# Editing an antibody Fv against a NifU C-terminal domain protein

The target was a NIF system FeS cluster assembly NifU C-terminal domain-containing protein from Candidatus Uhrbacteria, possibly a single domain of a longer chain.

Target sequence: MLQEEMLKKIEEALVKIRPLLAQDGGDIELLSFDPGTQMVTVRFLGACQGCPMAQFTLQRIIKTTIQESCPFVTDVILNP

Starting antibody Fv: VH: EVQLLESGGGLVQPGGSLRLSCAASGFPVDSLSMNWVRQAPGKGLEWVSSISAREGTTYYADSVKGRFTISRDNSKNTLYLQMNSLRAEDTAVYYCAGGSLMMPKSVWGQGTTVTVSS VL: DIQMTQSPSSLSASVGDRVTITCRSSQRVSIFVNWYQQKPGKAPKLLIFVADTLQSGVPSRFRGSGSETDFTLTISGLQPEDSATYYCQQILVLPWTFGGGTKVEIK

Folding the sequences together gives this model.
């Protein structure tokens, strides 16, 4: 699978949850995908930035959501 | 101590109107996604309407779209549901509820009863 | 709209029993299903958040599982206070539809 196709699939997975984040006053930004480690880096935006405990729960949800359609992803990293 | 308290229910004729209120305490009403959920007598739960945190984007079930309006007044820390053109099938207990994906803690009021009958 | 089909609609079980309630969605909803408990005359109470996360203060005998279209709430070691109606709800796609409910009675 080409890296361009991998990034597209990751973004499509994030699109599924953006409306839910928007309901909470937040959003999410895809920062990078490292094909060597197979790790995705994301950043929470808006209201999501202001609650560290909610960010732990959200990170797990984001990882699960991405891995369901992107099994080539091994982990999701939260960048402040 | 986070609480929600609904009021404004009552008996109304078909075609009539009611305004429900939901007073929030312990949190700003615009800090959570806020919802109205109803339950007809002896029936299950039905999502009715929501208003998003911060931006205040509103959403409606098809069964109430165009007849009901959700709103909030942050200065009174209160959520509202304006119900117009009421029908017999709108008869239910109406709950307000707060919480969403980023807020895994859910808060519900005790409900207020709306009866639409001739 | 996503239809949530819940089964059984009612069940009767003894204290100590293992009870299983299922919920199936008409479309894939990933893990975005909540479970609620509602006792007569009371508001619903959130038990399970996002398929399998137990809410604070909820006894560990409650367990959620599932993904995509098939979800399960399990009560291991049923207690008298678990007599209630249980609802699933998908929270991925508006409108956030509920299942029809499962009434659990103690024999």
């Amino acid at each position: 699978m080409l890296q361009e196709e991998m990034l597209k699939k990751i973004e499509e997975a994030l699109v599924k949850i953006r409306p839910l984040l928007a309901q909470d006053g937040g959003d999410i930004e895809l920062l990078s995908f490292d094909p060597g480690t197979q790790m995705v880096t994301v950043r929470f935006l808006g209201a999501c930035q202001g609650c560290p405990m909610a960010q732990f729960t959200l990170q797990r949800i984001i990882k699960t959501t991405i891995q369901e359609s992107c099994p080539f992803v091994t982990d999701v990293i939260l960048n402040p | 101590e986070v609480q929600l308290l609904e009021s404004g229910g009552g008996l109304v004729q078909p075609g009539g109107s009611l305004r429900l209120s939901c007073a929030a305490s312990g949190f700003p009403v615009d800090s959570l996604s806020m919802n109205w959920v109803r339950q007809a007598p002896g029936k299950g739960l039905e999502w009715v309407s929501s208003i998003s945190a911060r931006e205040g984007t509103t959403y409606y079930a098809d069964s109430v779209k165009g007849r009901f309006t959700i709103s909030r007044d942050n200065s009174k820390n209160t959520l509202y549901l304006q119900m117009n053109s009421l029908r017999a099938e709108d008869t239910a207990v109406y709950y307000c509820a707060g919480g969403s994906l980023m807020m895994p803690k859910s808060v519900w009021g005790q409900g207020t009863t709306v009866t639409v009958s001739s | 709209d996503i239809q949530m089909t819940q089964s059984p609609s009612s069940l009767s079980a003894s204290v100590g029993d293992r009870v299983t309630i299922t919920c199936r969605s008409s479309q894939r909803v990933s893990i975005f299903v909540n479970w609620y408990q509602q006792k007569p005359g009371k508001a619903p109470k959130l038990l399970i958040f996002v398929a399998d996360t137990l809410q604070s203060g909820v006894p560990s005998r409650f367990r959620g599982s599932g993904s995509e279209t098939d979800f399960t709430l399990t009560i291991s070691g049923l207690q008298p206070e678990d007599s209630a109606t249980y609802y699933c709800q998908q929270i991925l796609v508006l409108p956030w539809t509920f299942g029809g409910g499962t009434k659990v009675e103690i024999k």

The site took in a helical stretch of the target from K16 to D24, the adjoining G25 and G26, loop residues A47 and C48, and a second helical stretch from A54 to S69. Binder residues carry the prefix H: (heavy chain) or L: (light chain), and unprefixed residues belong to the target. Numbering runs sequentially along each chain, without an antibody numbering scheme.

All structures and binding changes here were computed, and none was observed in an experiment. Each variant was built from, and compared with, the best design so far.

## H:S52→M and H:S100→G

H:S52 in CDR-H2 rested against target Q23, and H:S100 in CDR-H3 hydrogen-bonded to D24. The takeaway for this pair was that predicted binding deteriorated.

The variant could not be placed reliably on the target. Methionine may have crowded Q23, and glycine removed a hydrogen-bonding hydroxyl, but the effects could not be separated. Neither edit was kept.

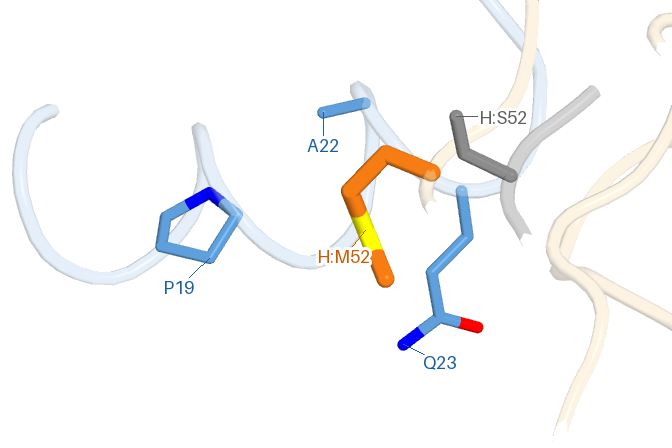
H:S52→M near target P19, A22 and Q23, with the old side chain in gray, the new one in orange and target residues in blue. Dashes in these pictures mark polar contacts in a single prediction; only those that persist from model to model count as bonds in the text.

## L:F32→R

L:F32 in CDR-L1 lay on a hydrophobic patch formed by target I17, L20 and I61. Put simply, arginine made the binder stick far less tightly in the prediction.

No trustworthy bound structure emerged. Pressing a charged group against aliphatic side chains probably cost hydration with nothing in return. The edit was dropped.

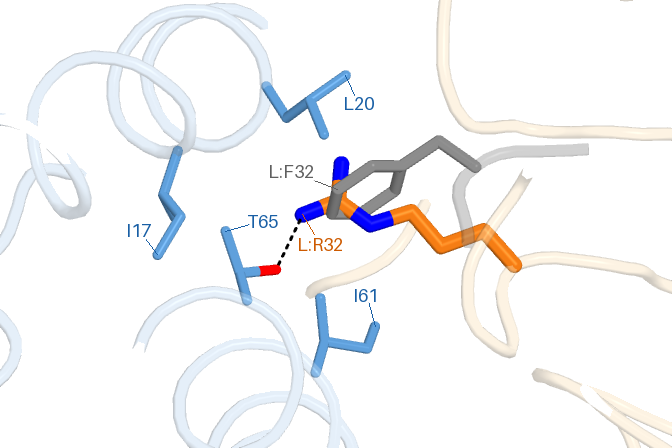
L:F32→R near target I17, L20, I61 and T65.

## L:I31→L

L:I31, also in CDR-L1, packed against target T64. Changing it to leucine decreased the binder's predicted affinity.

Leucine still met T64, so the contacts did not explain the loss. The β-branched shape of isoleucine may have suited the loop better, and isoleucine stayed.

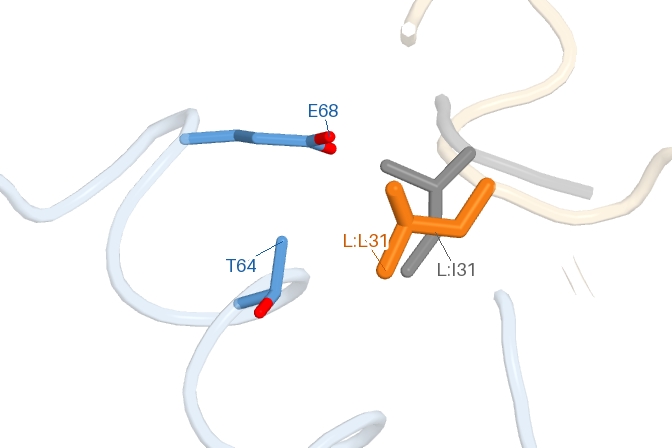
L:I31→L near target T64 and E68.

## H:L101→Y

H:L101 in CDR-H3 leaned on target L20 while its backbone hydrogen-bonded to D24. With tyrosine there, the binder was predicted to bind more weakly than the best design so far.

Its position on the target became uncertain. A rigid, longer ring may have fitted poorly beside L20 and displaced the backbone from D24. Leucine was retained.

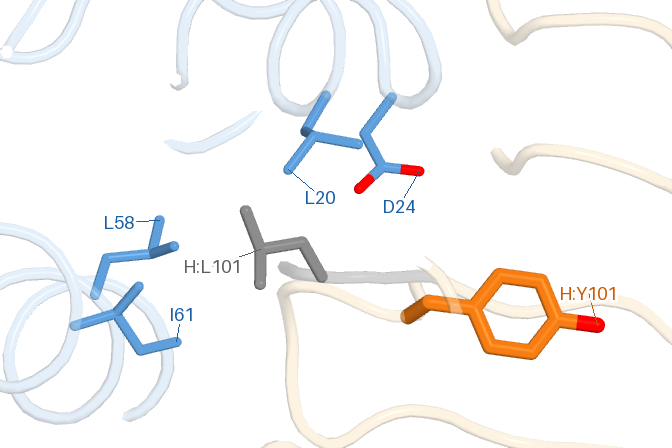
H:L101→Y near target L20, D24, L58 and I61.

## L:S30→D

L:S30 in CDR-L1 formed a hydrogen bond with target E68. The aspartate variant was expected to bind worse.

No dependable pose was found. The edit likely traded a hydrogen-bond donor for a negative charge facing E68, where the binder's own L:E68 already sat close by. It was discarded.

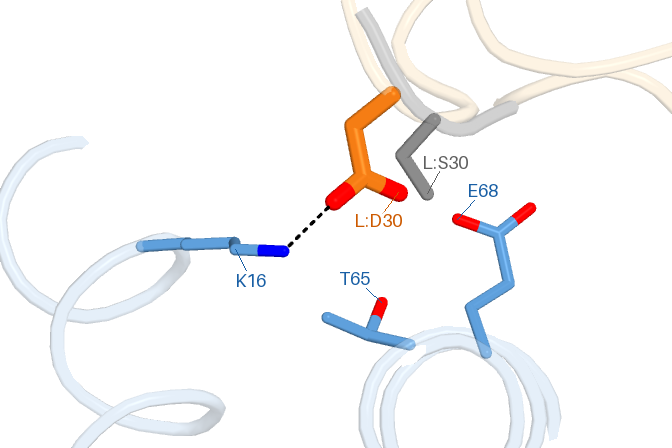
L:S30→D near target K16, T65 and E68.

## H:A53→S and L:L92→Y

H:A53 in CDR-H2 made a backbone-to-backbone hydrogen bond with target Q23 and packed against D24. L:L92 in CDR-L3 only grazed K16 and L20. Modelled binding was greatly diminished by the pair.

The bound arrangement was unresolved. A new hydroxyl beside the backbone contact or a larger ring near L20 could have been responsible, and neither edit went forward.

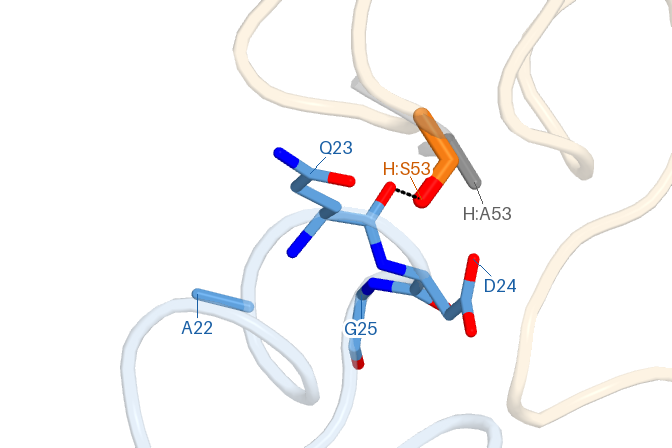
H:A53→S near target A22, Q23, D24 and G25.

## H:S106→D and L:W96→R

H:S106 in CDR-H3 had no consistent contact with the target, while L:W96 in CDR-L3 packed against Q23. The takeaway here was that predicted binding held roughly steady.

H:D106 likewise made no lasting contact. L:R96 hydrogen-bonded to Q23, but H:S33 lost its own bond to that residue. One polar partner may simply have replaced another, and the pair was not adopted.

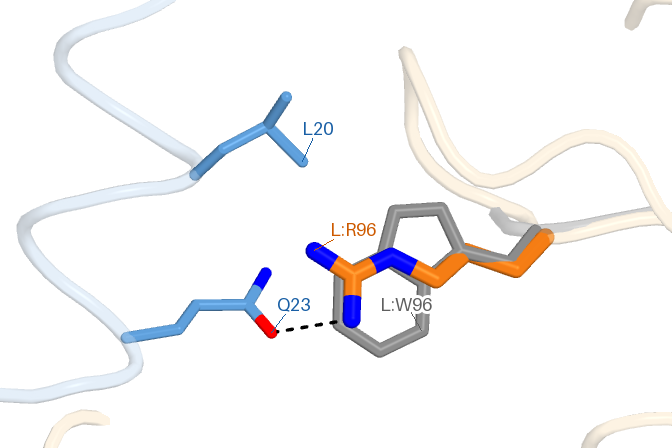
L:W96→R near target L20 and Q23.

## H:S50→D and H:A53→F

H:S50 in CDR-H2 brushed target Q23, and H:A53 held the backbone bond to Q23 while touching D24. In short, the two edits were predicted to make the binder stick far less tightly.

The variant had no convincing placement. Phenylalanine may have been too large where the backbones met, or aspartate may have buried a charge near Q23. Both were set aside.

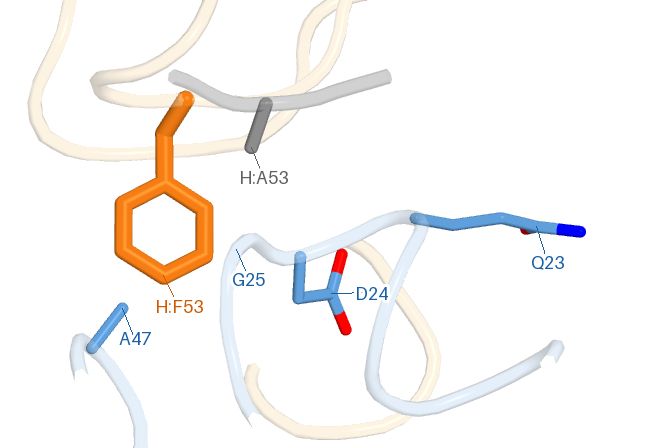
H:A53→F near target Q23, D24, G25 and A47.

## H:S33→R

H:S33 in CDR-H1 both hydrogen-bonded to target Q23 and packed against it. The change to arginine lowered computed affinity.

A reliable complex was not obtained. Arginine can donate hydrogen bonds, but it was probably too long for a space where several binder residues already surrounded Q23. Serine stayed.

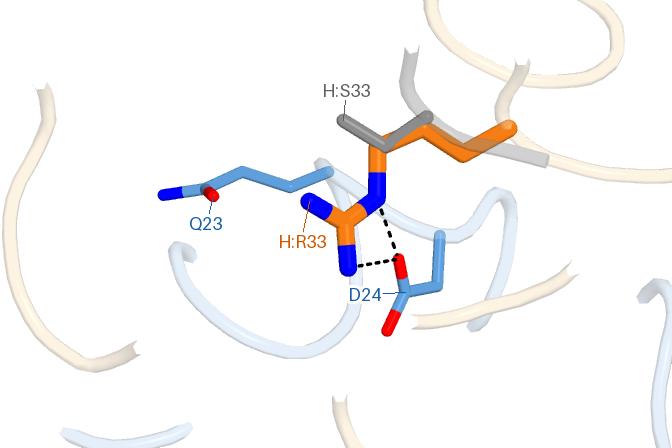
H:S33→R near target Q23 and D24.

## L:I91→F

L:I91 in CDR-L3 made only glancing contact with target L20. The phenylalanine variant was predicted to bind about as strongly as the best design so far.

The ring also just skimmed L20, which suggested that the added bulk was tolerated without reaching useful surface. The edit was not kept.

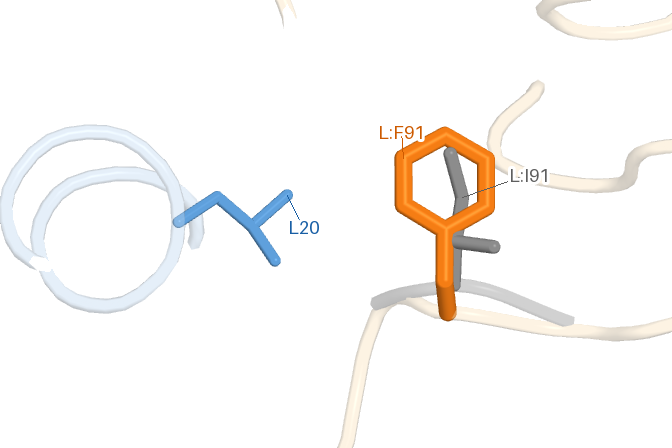
L:I91→F near target L20.

## H:S33→R and H:Y59→F

H:S33 hydrogen-bonded to target Q23, and H:Y59 in CDR-H2 packed against the same glutamine. This variant was expected to bind much worse.

Again the pose was uncertain. The predicted loss exceeded that of H:S33→R alone, hinting that the tyrosine hydroxyl mattered, at least alongside the arginine. Neither edit was retained.

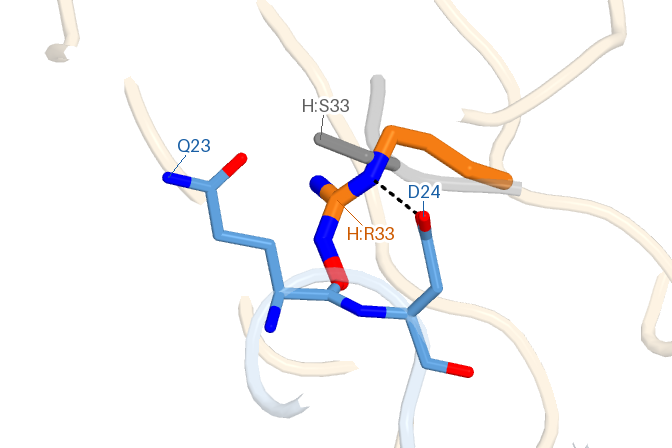
H:S33→R near target Q23 and D24.

## H:S52→I and L:F49→Y

H:S52 sat against target Q23, and the framework residue L:F49 lightly touched T57 and I61. Predicted binding was sharply diminished by these edits.

The binder had no well-defined position. This was another loss involving a larger hydrophobic residue at H:52, consistent with crowding near Q23, although the hydroxyl added at L:49 could also have contributed. The pair was dropped.

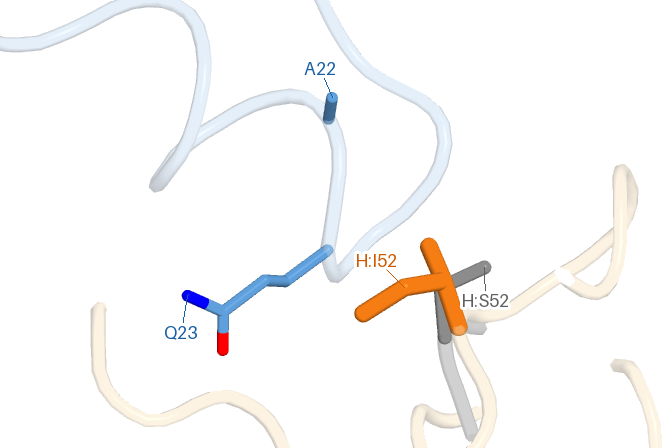
H:S52→I near target A22 and Q23.

## L:F32→L

L:F32 covered the hydrophobic patch of target I17, L20 and I61. For leucine, the takeaway was that predicted binding improved.

L:L32 kept L20 and I61 but no longer packed on I17, and the interface shifted around it. H:L101 reached L58, while H:M102 moved from L58 to A54. L:R28 gained a hydrogen bond to the backbone of target E68, and L:S30 lost its bond to that residue.

Taken with the arginine result, this suggested that the patch preferred a nonpolar partner, and that a smaller one let neighbouring loops settle better. The variant became the best design so far.

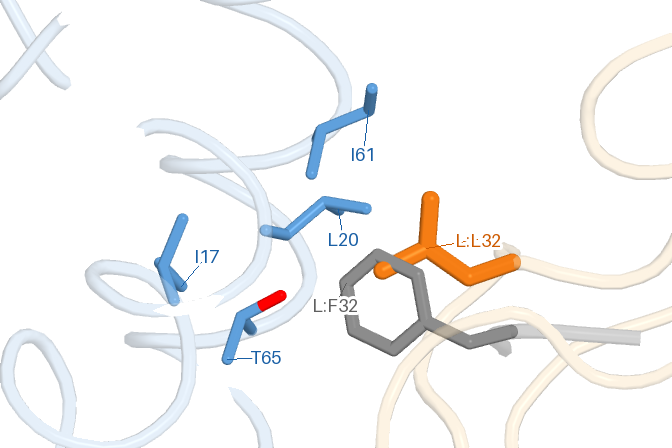
L:F32→L near target I17, L20, I61 and T65.

## H:R54→Y

H:R54 in CDR-H2 had started against target G25 but now only brushed A47. Put simply, tyrosine made the binder stick more tightly in the model.

H:Y54 packed against A47, H:S100 gained packing with D24, and H:L101 reached I61. A flat ring probably covered the small, nonpolar alanine better than a flexible charged chain did. The edit was carried forward.

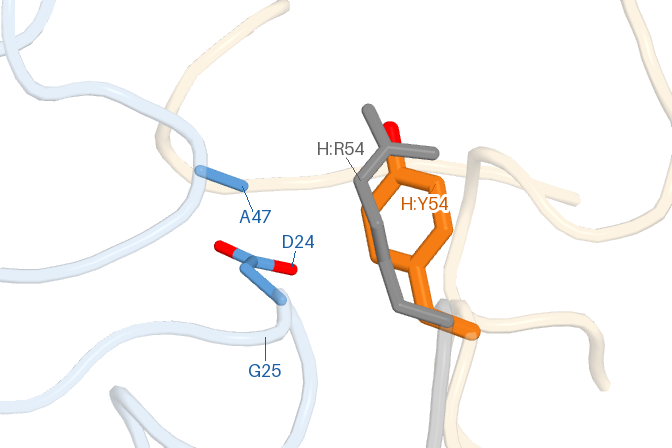
H:R54→Y near target D24, G25 and A47.

## H:A53→V

H:A53 still bonded to the backbone of target Q23 and packed against D24. The change to valine decreased predicted affinity.

Valine preserved those contacts, but H:Y54 lost its packing with A47 and H:S100 lost its packing with D24. The branched side chain probably nudged its neighbours off the target, in keeping with the earlier paired losses involving serine and phenylalanine here. Alanine remained.

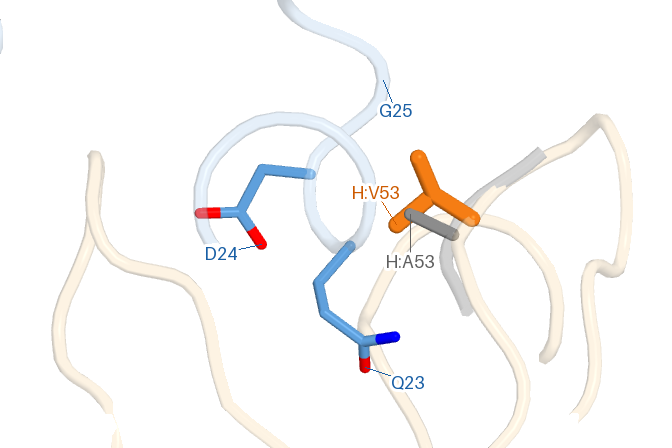
H:A53→V near target Q23, D24 and G25.

## H:G99→F and H:S106→D

In CDR-H3, H:G99 made only marginal contact with target D24, and H:S106 had no stable contact. With both edits, the binder was predicted to bind more strongly than the best design so far.

H:F99 packed against L20, H:D106 still did not engage the target, and H:S100 gave up its packing with D24. Extra hydrophobic cover on L20 was a plausible explanation, but neither edit was tried alone, so the gain belonged to the pair. Both were carried forward.

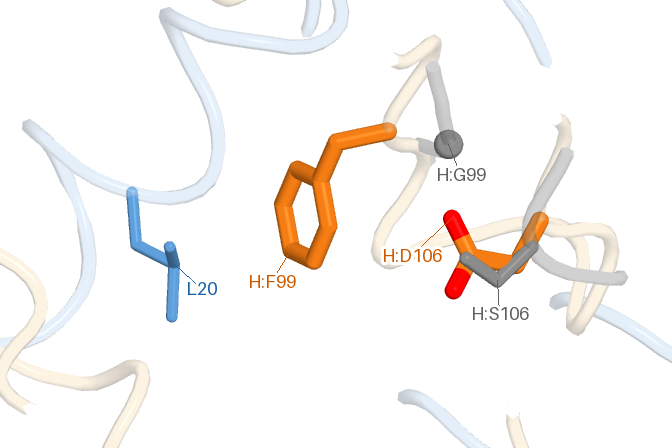
H:G99→F and H:S106→D, shown with target L20.

## L:D52→E

By this point, L:D52 in CDR-L2 formed a salt bridge with target R60. The glutamate variant was expected to bind about equally well.

L:E52 kept the salt bridge and added packing against R60. The shared negative charge seemed to matter more than side-chain length, and aspartate was left in place.

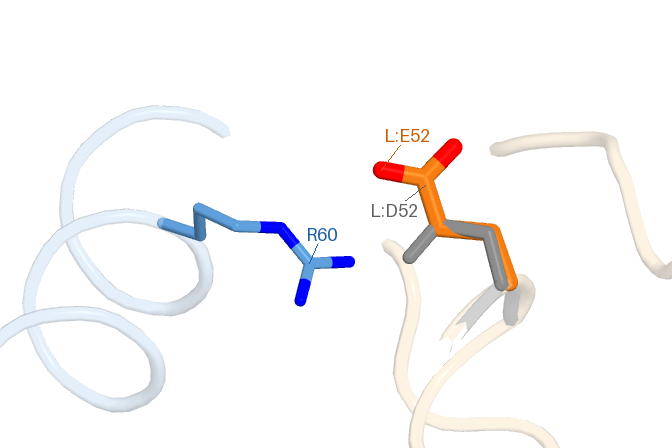
L:D52→E near target R60.

## L:V29→H

L:V29 in CDR-L1 scarcely touched target E68. Computed binding was greatly diminished by histidine.

L:H29 was just as marginal against E68, so the contacts did not account for the drop. Valine may have supported the loop from within, a role that a larger polar ring would fill poorly. The edit was discarded.

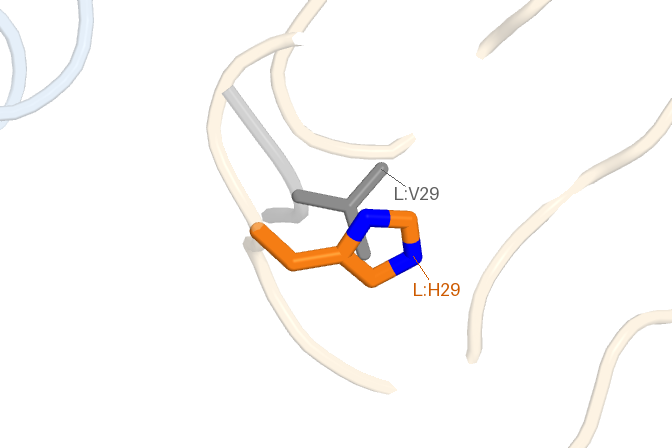
L:V29→H, with no target residue near enough to be drawn.

## The final design

The best design overall carried L:F32→L, H:R54→Y, H:G99→F and H:S106→D. It was predicted to bind far better than the starting Fv, with moderate confidence in the modelled interface.

Final sequence: VH: EVQLLESGGGLVQPGGSLRLSCAASGFPVDSLSMNWVRQAPGKGLEWVSSISAYEGTTYYADSVKGRFTISRDNSKNTLYLQMNSLRAEDTAVYYCAGFSLMMPKDVWGQGTTVTVSS VL: DIQMTQSPSSLSASVGDRVTITCRSSQRVSILVNWYQQKPGKAPKLLIFVADTLQSGVPSRFRGSGSETDFTLTISGLQPEDSATYYCQQILVLPWTFGGGTKVEIK

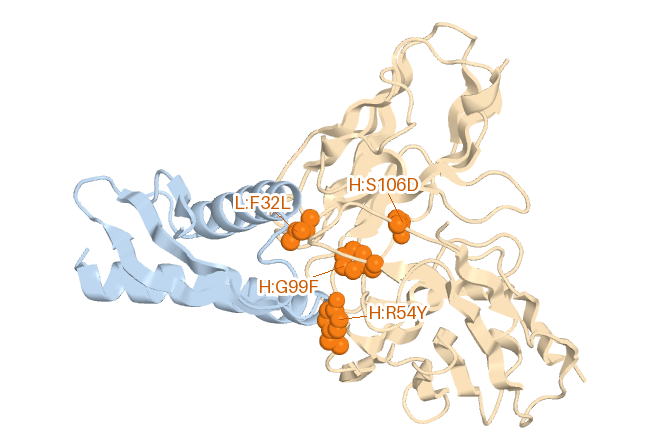
The whole final complex, with the target in pale blue, the binder in pale orange and side chains that differ from the start as orange spheres.

## What this target wants from a binder

The predictions favored a close fit around target Q23 and D24. H:S33, H:S52, H:Y59 and L:W96 surrounded Q23, while the backbone of H:A53 bonded to Q23 and those of H:L101 and H:M102 bonded to D24. Small side chains were preferred at H:33 and H:53, and probably at H:52, which was only edited in pairs.

On the hydrophobic surface of L20, L58 and I61, the predictions favored well-sized nonpolar residues: leucine at L:32 and H:101, with phenylalanine at H:99 as part of a paired edit. Toward the edges, they favored tyrosine at H:54 against A47, isoleucine at L:31 against T64, and serine at L:30 near T65 and E68. Either acidic residue served at L:52 opposite R60.

The changes to avoid, on these predictions, were a charge on the hydrophobic patch, another acid facing target E68, and extra bulk at H:33, H:53 or H:101. Histidine at L:29 was also strongly disfavored, a reminder that a residue with almost no target contact can still matter.